Researcher: How can an antibody grip a surface crowded with carboxylates, which are costly to strip of water, and broken up by patches of hydrocarbon? That is the problem at this site on PhnO from Runella.

The target: MPSIFLRRATPPDVTLIYSFLCELEEETFDFEQFNTIYNRNLLNPDCHYFLAFDHDRCVGYASVHAQWLLHHCGKVGEIQEMFVIPDYRSKGIGQLLIQQLFEVAQHENFEILEVTANKKRLDTHRFYERQGLERTHFKFVKKMK

The starting Fv: VH: QVQLVQSGGGVVQPGRSLKLSCLASGYTFTDYAMNWVKQRPGRGLEWIGRINGNSGKLHYNQDFKDRFTISRDKSKNTLYLQMNSLRPEDTAVYYCARTDMLDLSDWGQGTLVTVSS VL: DIQMTQSPSTLSASVGDRVTITCKASENVHSFLSWYQQKPGKAPKLLIYGASELQTGVPSRFSGSGSGTDFTLTISSLQPDDFATYYCGQNLTLPLTFGQGTKVEVK

In silico complex, binder last:
């Protein structure tokens, strides 16, 4: 098992995270808008971004955003992204990243930690279920642009 | 170990077609985007286009979009470049290359295409 | 499209020399700039990504610097294996675009 180091993301990490999300979503995002949103979110204490490293190589990324939700009468975290580079998959890095998000949830007193996963990604569904998350809701989407 | 092995080149007359192949091994083929790059003799590099690994979405340089088509066969781990209506200026070495985190990290050995009367 | 301009086009140097190659982008590419090395009859090889990050297996005498529109590749002490053509390339926007190349040759 590689020796993996986790740390919080900082402003210079934007290019690395951009590269991960472009690969994950198979999109070429507008970098200026991406950078603006990222730096705005880094100033928000309810947004948490983590990177995983094997020595100097960044191999993974995870994020959670928290909101105060009336119907939960408390703070709820939503896992926004979870990405491990293909060469490092199935080596326990995803588990390390989500455990870090569980620690955030504990320290920040979240009532619930949630994630939405694409219905076609069955391995992702099994991963989250093994981590103790339960599949309970459908997501309905309307594109506005 | 990532390997990209190219084939399918040769000498063809103007107006003809040619299909280039790039056989990939050493990684999960559909996890990475794949690209074609042209290099004319004594000249620099010119990106032709890419196919995304998971979605199969295509992106083309406008200079090539009308005559060149990128495709793949996932069951054979093979990337293709179909070149139509070939011109003398298409004489070049053509490379396939794998994208890793936005960079062209792994390249095939190149395939020479010569278009002459 | 983002134009990439390298300087010089050809550079004559001796083993041991400090070699500097520059690359200018027509638009801000932030740090989305890579350097490639190509020897005759061979495919390009990625040396530097993210403007300054060494690709695995690349000797530490290679370094990259710059951001925005102006970038530099430096070879601190040229070795016989380093006589080659070098290309910069931006990967912020499609189409990917490359500089015209800098040939480093024996003085």
């Amino acid at each position: 098992m590689p020796s993996i180091f986790l740390r919080r993301a900082t402003p210079p990490d934007v290019t690395l995270i951009y590269s991960f999300l472009c690969e994950l979503e198979e999109e070429t995002f507008d970098f200026e808008q991406f950078n603006t949103i990222y730096n705005r979110n880094l100033l928000n204490p309810d947004c948490h971004y983590f990177l995983a490293f094997d020595h100097d190589r960044c191999v993974g990324y995870a994020s959670v955003h928290a909101q105060w939700l009336l119907h939960h009468c408390g703070k709820v975290g939503e896992i926004q992204e979870m990405f491990v580079i293909p060469d490092y998959r199935s080596k326990g890095i995803g588990q390390l990243l989500i455990q870090q998000l569980f620690e955030v949830a504990q320290h920040e007193n979240f009532e619930i930690l949630e994630v939405t996963a694409n219905k076609k990604r069955l391995d992702t569904h099994r991963f989250y279920e093994r981590q103790g998350l339960e599949r309970t809701h459908f997501k309905f989407v309307k594109k506005m642009k | 170990q990532v390997q990209l092995v190219q084939s399918g080149g040769g000498v063809v007359q103007p107006g003809r077609s040619l299909k280039l192949s790039c056989l990939a091994s050493g990684y999960t083929f559909t996890d990475y985007a794949m690209n074609w790059v042209k290099q004319r003799p004594g000249r620099g590099l010119e990106w032709i286009g890419r196919i995304n690994g998971n979605s199969g979405k295509l992106h083309y340089n406008q200079d090539f979009k009308d005559r060149f088509t990128i495709s793949r066969d996932k069951s054979k781990n093979t990337l293709y470049l179909q070149m139509n209506s070939l011109r003398p200026e298409d004489t070049a070495v053509y490379y396939c290359a794998r994208t890793d985190m936005l960079d062209l990290s792994d390249w095939g050995q190149g395939t020479l295409v010569t278009v002459s009367s | 499209d983002i134009q990439m301009t390298q300087s010089p086009s050809t550079l004559s140097a001796s083993v041991g020399d400090r070699v500097t190659i520059t690359c200018k982008a027509s638009e801000n590419v932030h740090s989305f700039l890579s350097w490639y090395q190509q020897k005759p009859g061979k495919a390009p090889k990625l040396l530097i990504y993210g403007a300054s990050e060494l690709q695995t297996g690349v000797p530490s005498r290679f370094s990259g610097s710059g951001s925005g529109t102006d970038f530099t590749l430096t070879i601190s002490s040229l070795q016989p294996d380093d006589f080659a053509t070098y290309y910069c390339g931006q990967n912020l926007t499609l189409p990917l675009t490359f500089g015209q190349g800098t040939k480093v040759e024996v003085k």

Modeller: All structures and binding effects here are inferred by computation, not observed. Numbering runs sequentially along each chain; antibody residues carry VH or VL, and the rest belong to the target. The site includes a helix bearing Tyr18, Ser19, Phe20 and Glu23, a loop with Glu26 and Glu27, a helical stretch with Phe31 and Glu32, and another loop with Pro86 and Asp87.

Researcher: What does VH Tyr32Leu, in CDR-H1, do?

Modeller: Predicted binding is essentially unchanged, so the starting design remains the running best. Tyrosine rests on Pro86 and hydrogen-bonds to Asp87; leucine keeps Pro86 and reaches Glu23, but has no hydroxyl. VH Gln-free polar contacts also rearrange: VH Asn52 loses its bond to the Glu26 backbone, while salt bridges join VH Arg98 to Asp87 and VH Asp100 to the target's Arg57. Gains and losses may cancel.

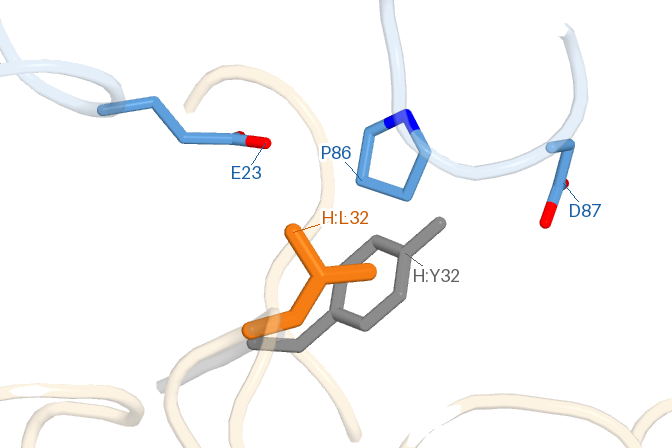
VH Tyr32Leu beside Glu23, Pro86 and Asp87, with the old side chain gray, the new one orange and target residues blue. These views use one predicted model apiece and draw its polar contacts as dashes; a bond that most other predictions lack is treated as absent in the text.

Researcher: And VL Phe32Gly/Leu92Trp?

Modeller: That is a far poorer predicted binder. VL Phe32 lies against Thr15, Tyr18 and Phe31, and VL Leu92 also meets Phe31. The variant cannot be placed reliably. Removing one ring could leave a cavity and adding another could crowd Phe31, but this trial cannot separate them.

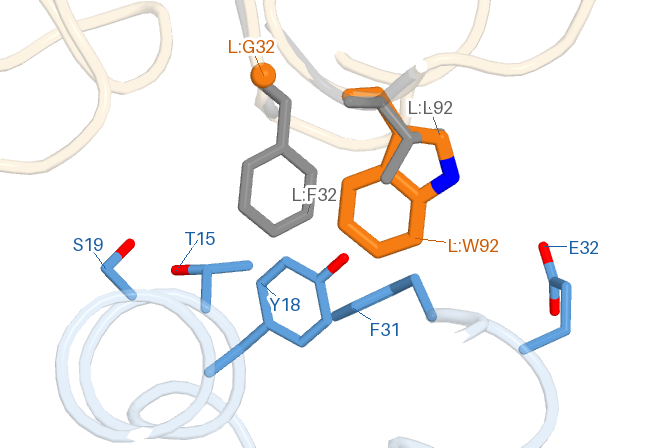
VL Phe32Gly/Leu92Trp laid onto the earlier pose, near Tyr18 and Phe31.

Researcher: What about VL Phe32Leu alone?

Modeller: Predicted affinity decreases sharply, again without a dependable pose. Leucine is still hydrophobic, so I infer that the patch around Tyr18 and Phe31 needs the ring's broad, flat face.

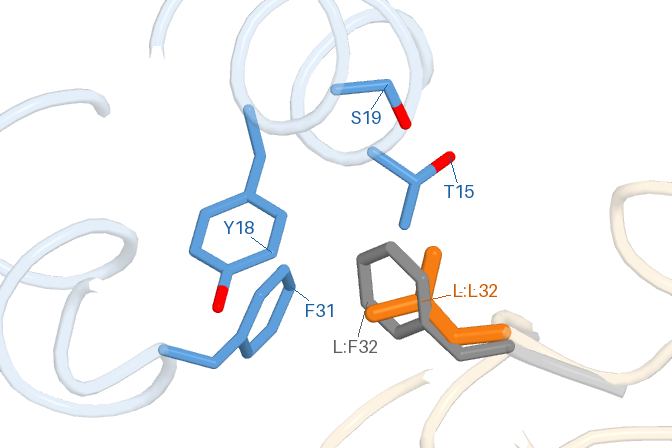
VL Phe32Leu with Thr15, Tyr18, Ser19 and Phe31.

Researcher: How does VH Gly53Ala, in CDR-H2, fare?

Modeller: It is computed to be unfavorable. The glycine backbone hydrogen-bonds to Glu26, whereas the alanine variant's placement is uncertain. Even a methyl may crowd this approach or disfavor the loop's backbone shape.

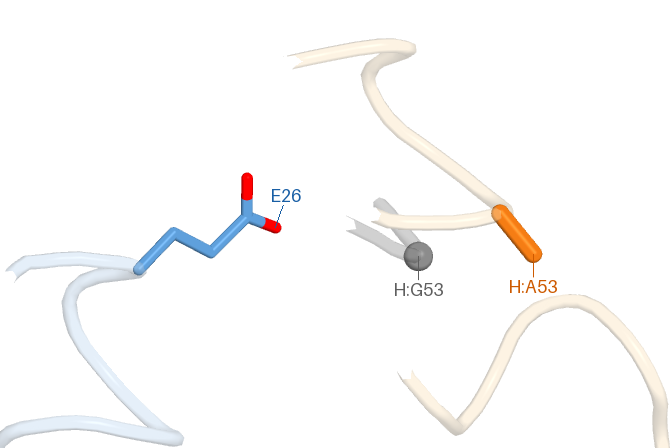
VH Gly53Ala beside Glu26.

Researcher: What happens with VH Met101Leu, in CDR-H3?

Modeller: Predicted binding is improved, making this the running best. Methionine contacts Ser19, Phe20, Glu23, Phe83 and Ile85. Leucine stays against the helix and keeps the backbone hydrogen bond to Glu23, but gives up Phe83 and Ile85 in this pose. Lost contacts don't explain a gain; perhaps the less flexible side chain costs less to fix in place.

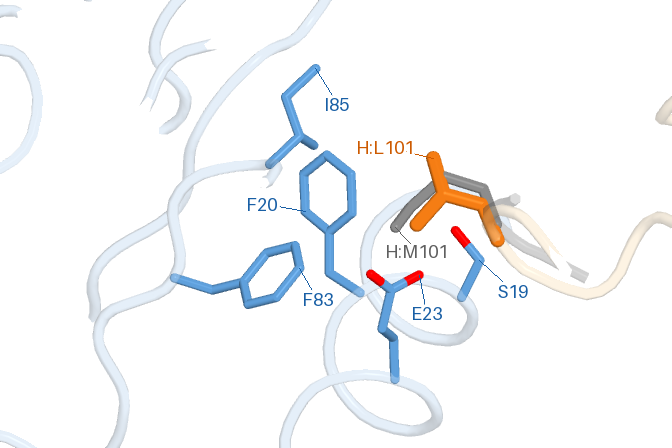
VH Met101Leu among Ser19, Phe20, Glu23, Phe83 and Ile85.

Researcher: And VH Asp31Ser/Gly53Asp with VL Ser31Thr?

Modeller: It is much less likely to bind, by the model. VH Asp31 had been resting on Pro86 and pairing with Arg89; serine only grazes them. VH Asp53 trades the backbone bond to Glu26 for a carboxylate near Glu23 and Glu26. VL position 31 just brushes Thr15 either way. Repulsion and the lost salt bridge are both plausible causes.

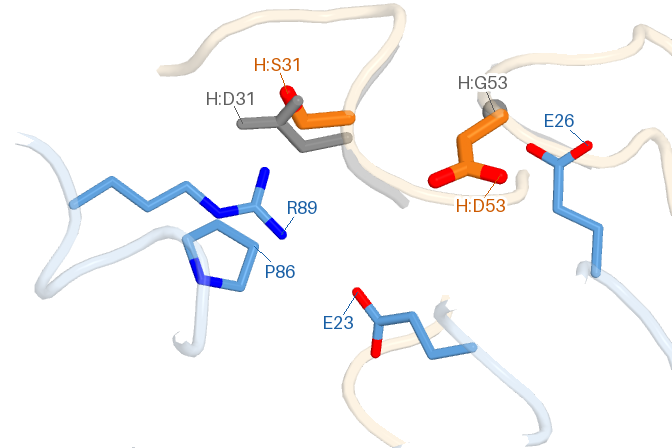
VH Asp31Ser/Gly53Asp with Glu23, Glu26, Pro86 and Arg89.

Researcher: What does lengthening an amide do, in VH Asn52Gln?

Modeller: Predicted affinity increases, and the mutation joins the running best. Asparagine both leans on Glu26 and hydrogen-bonds to its backbone; glutamine keeps only the packing. The contacts don't account for the improvement.

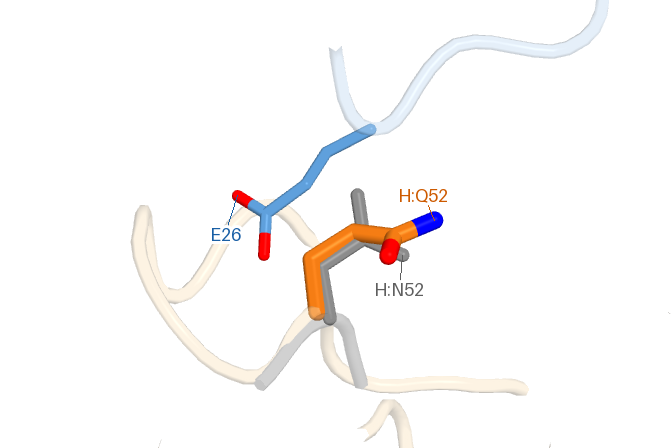
VH Asn52Gln beside Glu26.

Researcher: Next is VH Asn54Arg with VL His30Tyr.

Modeller: The pair is computed to be unfavorable. VH Asn54 had a backbone bond to Glu26, while VL His30 touched Phe31 and hydrogen-bonded to Glu32. The antibody shifts, and neither new residue holds a lasting contact. I can't blame either individually.

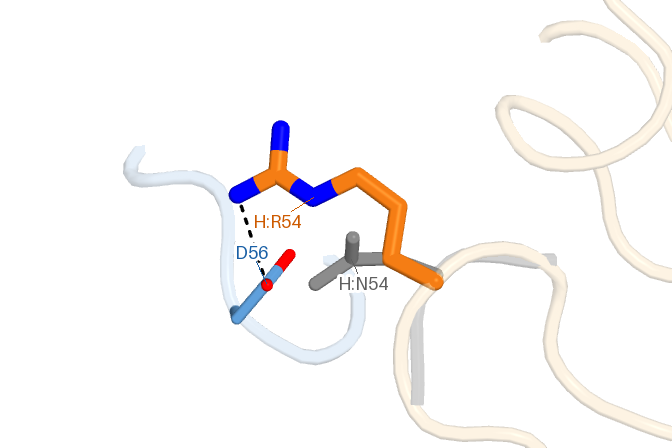
VH Asn54Arg with the old binder laid onto the new pose, showing the target's Asp56.

Researcher: And VL His30Tyr/Thr93Lys?

Modeller: This is a better predicted binder and becomes the running best. VL Tyr30 sits against Phe31, without histidine's bond to Glu32. VL Thr93 skimmed Thr28, and lysine finds no stable partner. Aromatic packing or longer-range attraction to the acidic surface could help, but the credit belongs to the pair.

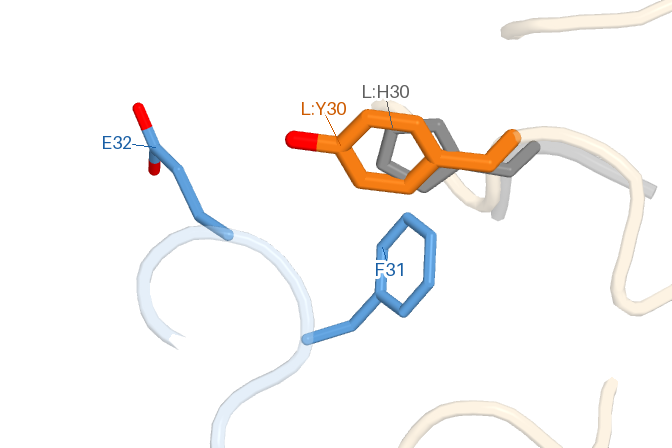
VL His30Tyr beside Phe31 and Glu32.

Researcher: What of VH Tyr32Arg with VL Tyr30Ser/Ser31Met?

Modeller: Predicted binding is reduced, so these are set aside. VH Arg32 keeps Pro86 and replaces tyrosine's hydrogen bond with salt bridges to Glu23 and Asp87. VL Met31 settles against Thr15, VL Leu92 gains Tyr18, and VL Ser30 still meets Phe31. The contacts look attractive and don't explain the decline, though serine offers less surface than tyrosine and burying charges carries a cost.

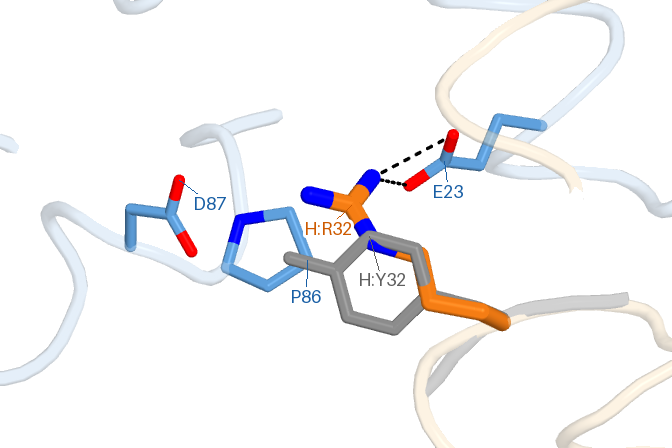
VH Tyr32Arg with Glu23, Pro86 and Asp87.

Researcher: How about VH Leu101Ile/Leu102Gly?

Modeller: By the model, it is less likely to bind. Isoleucine preserves leucine's contacts, which in this comparison include Phe83, and adds Ile85. VH Leu102 covered Tyr18, Ser19 and Cys22, whereas glycine merely grazes Glu23. VH Asp100 also comes near the like-charged Asp87. Uncovering the helix seems the likeliest cause, though it isn't isolated.

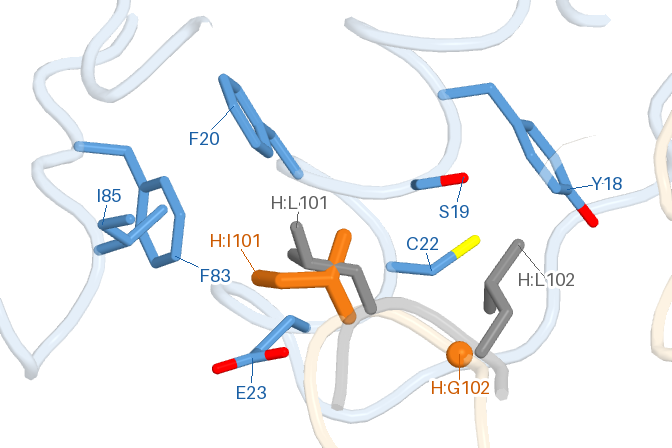
VH Leu101Ile/Leu102Gly with Tyr18, Ser19, Phe20, Cys22, Glu23, Phe83 and Ile85.

Researcher: And VH Asn54Arg/Asp100Thr?

Modeller: Predicted binding is about the same, and the running best stands. Arginine retains the backbone bond to Glu26, packs against that residue and hydrogen-bonds to the Leu24 backbone, but approaches the positive Arg121. Threonine removes a negative charge beside Glu23 and makes little contact itself. Together they bring no evident benefit.

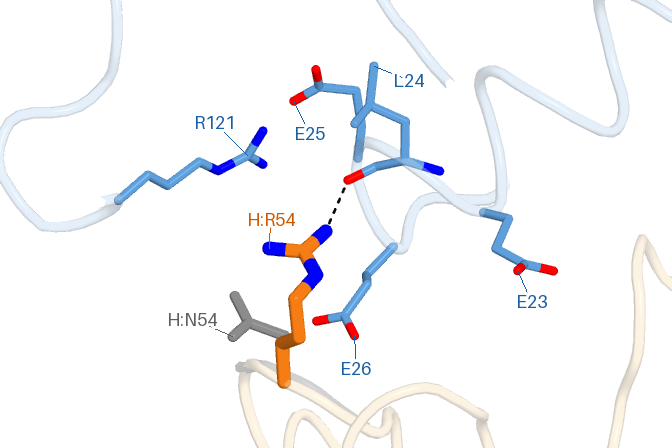
VH Asn54Arg near Glu23, Leu24, Glu26 and Arg121.

Researcher: What does VH Asn54Arg do by itself?

Modeller: It leaves predicted affinity practically unchanged and isn't kept. Arginine adds packing on Glu26 and bonds to the Glu23 and Leu24 backbones, but lies near Arg89 and Arg121, whose repulsion may offset that. The sequence differs from the earlier shifted variant only by VL Lys93, so that setback seems to depend on context.

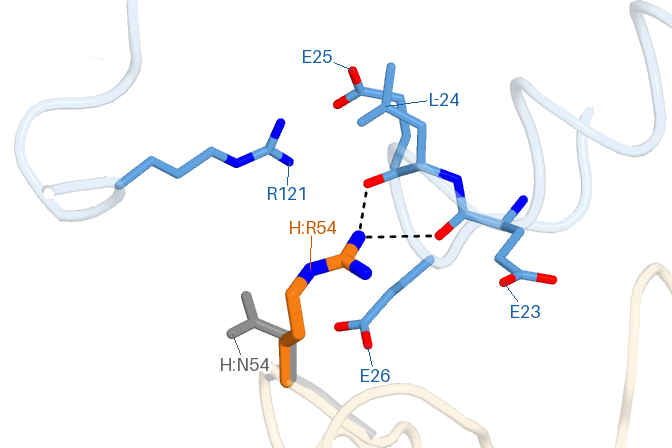
VH Asn54Arg with Glu23, Leu24, Glu25, Glu26 and Arg121.

Researcher: Then VH Asn54Arg with VL Gln55His, in CDR-L2?

Modeller: Predicted binding again holds level, so neither is carried forward. Arginine engages Glu26 and the Leu24 backbone, still close to Arg121. VL position 55 has no persistent target contact as glutamine or histidine, consistent with little effect.

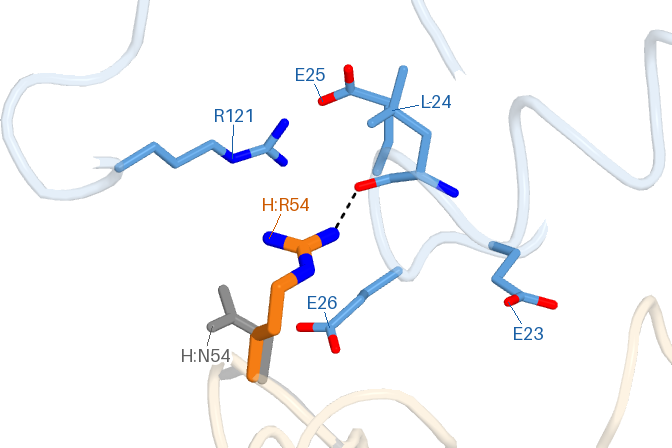
VH Asn54Arg beside Leu24, Glu26 and Arg121.

Researcher: What about VH Asp100Glu with VL Ser31Arg/Phe32Asp?

Modeller: That is computed to be strongly unfavorable, and no trustworthy pose emerges. It keeps an acid at the VH position near Glu23, enlarges a residue that skimmed Thr15, and substitutes a carboxylate for the ring facing Tyr18 and Phe31. Ring loss fits the earlier VL Phe32 results, although the other mutations may contribute.

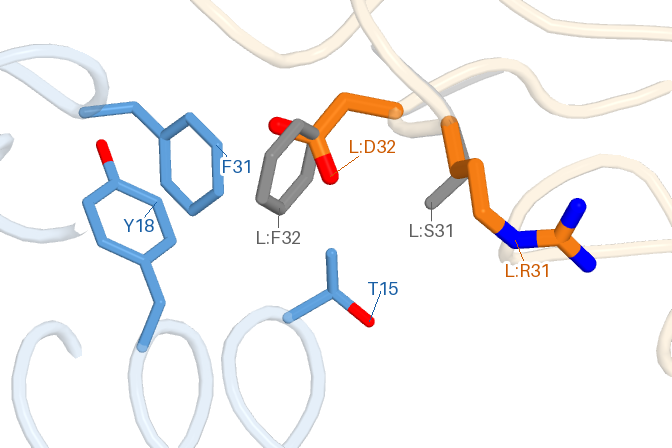
VL Ser31Arg/Phe32Asp laid onto the earlier pose, with Thr15, Tyr18 and Phe31.

Researcher: And VH Asn54Arg/Asp103Lys with VL Ser31Thr?

Modeller: Predicted affinity increases, and all three enter the running best. Arginine again engages Glu26 and the Glu23 and Leu24 backbones, near Arg121. VH position 103 has no steady partner before or after, VL Thr31 brushes Thr15 as serine did, and VL Leu92 gains Tyr18. Since arginine alone made little difference, one or both companions probably matter. Swapping an acid for a base may suit this negative surface from a distance.

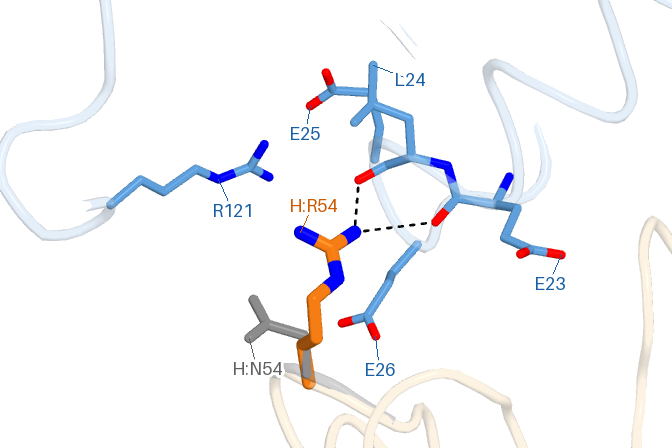
VH Asn54Arg among Glu23, Leu24, Glu25, Glu26 and Arg121.

Researcher: What does VL Tyr30Trp do?

Modeller: Predicted binding is essentially unchanged, so tyrosine stays. Both rings lie against Phe31, and the larger one picks up no further partner.

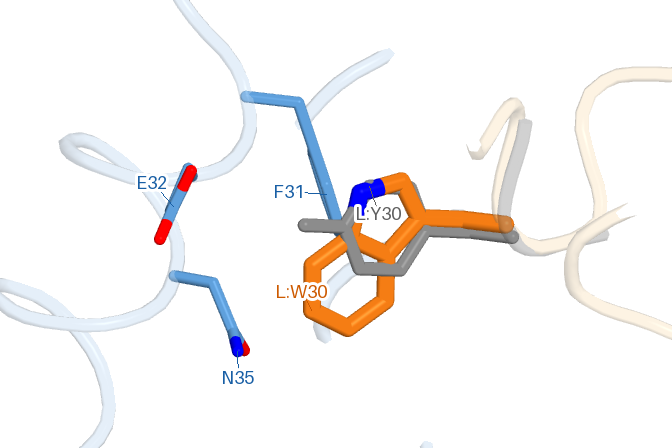
VL Tyr30Trp near Phe31, Glu32 and Asn35.

Researcher: Which design comes out best overall?

Modeller: The one carrying VH Asn52Gln/Asn54Arg/Met101Leu/Asp103Lys and VL His30Tyr/Ser31Thr/Thr93Lys. It is a far better predicted binder than the start, with a confidently modelled interface.

Its sequence: VH: QVQLVQSGGGVVQPGRSLKLSCLASGYTFTDYAMNWVKQRPGRGLEWIGRIQGRSGKLHYNQDFKDRFTISRDKSKNTLYLQMNSLRPEDTAVYYCARTDLLKLSDWGQGTLVTVSS VL: DIQMTQSPSTLSASVGDRVTITCKASENVYTFLSWYQQKPGKAPKLLIYGASELQTGVPSRFSGSGSGTDFTLTISSLQPDDFATYYCGQNLKLPLTFGQGTKVEVK

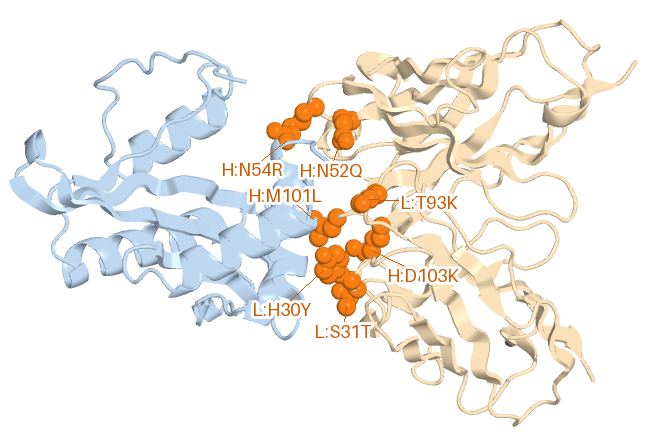
The final complex, with target pale blue, binder pale orange and side chains that differ from the start as orange spheres.

Researcher: So what does this target want from a binder?

Modeller: The predictions favor hydrophobic coverage with polar contacts alongside. VL Phe32 supplies a ring against Thr15, Tyr18 and Phe31, supported by VL Leu92 and tyrosine or tryptophan at VL 30. VH Leu101 and Leu102 cover the helix from Tyr18 to Glu23.

Around Glu26, they favor VH Gln52 for packing and VH Gly53 for a close backbone approach. VH Ser55 and Arg54 add hydrogen bonds, though the arginine alone brings no predicted gain, and VH Lys57 pairs with Glu27. VH Asp31 and Tyr32 rest on Pro86, bonding to Arg89 and Asp87 respectively. Lysines at VH 103 and VL 93 accompany predicted improvements, but only in combinations.

The predictions argue against replacing VL Phe32 with a smaller or charged residue, giving VH 53 a side chain, especially an acidic one, and probably stripping VH 102 to glycine. Extra salt bridges alone are no assurance of better predicted binding.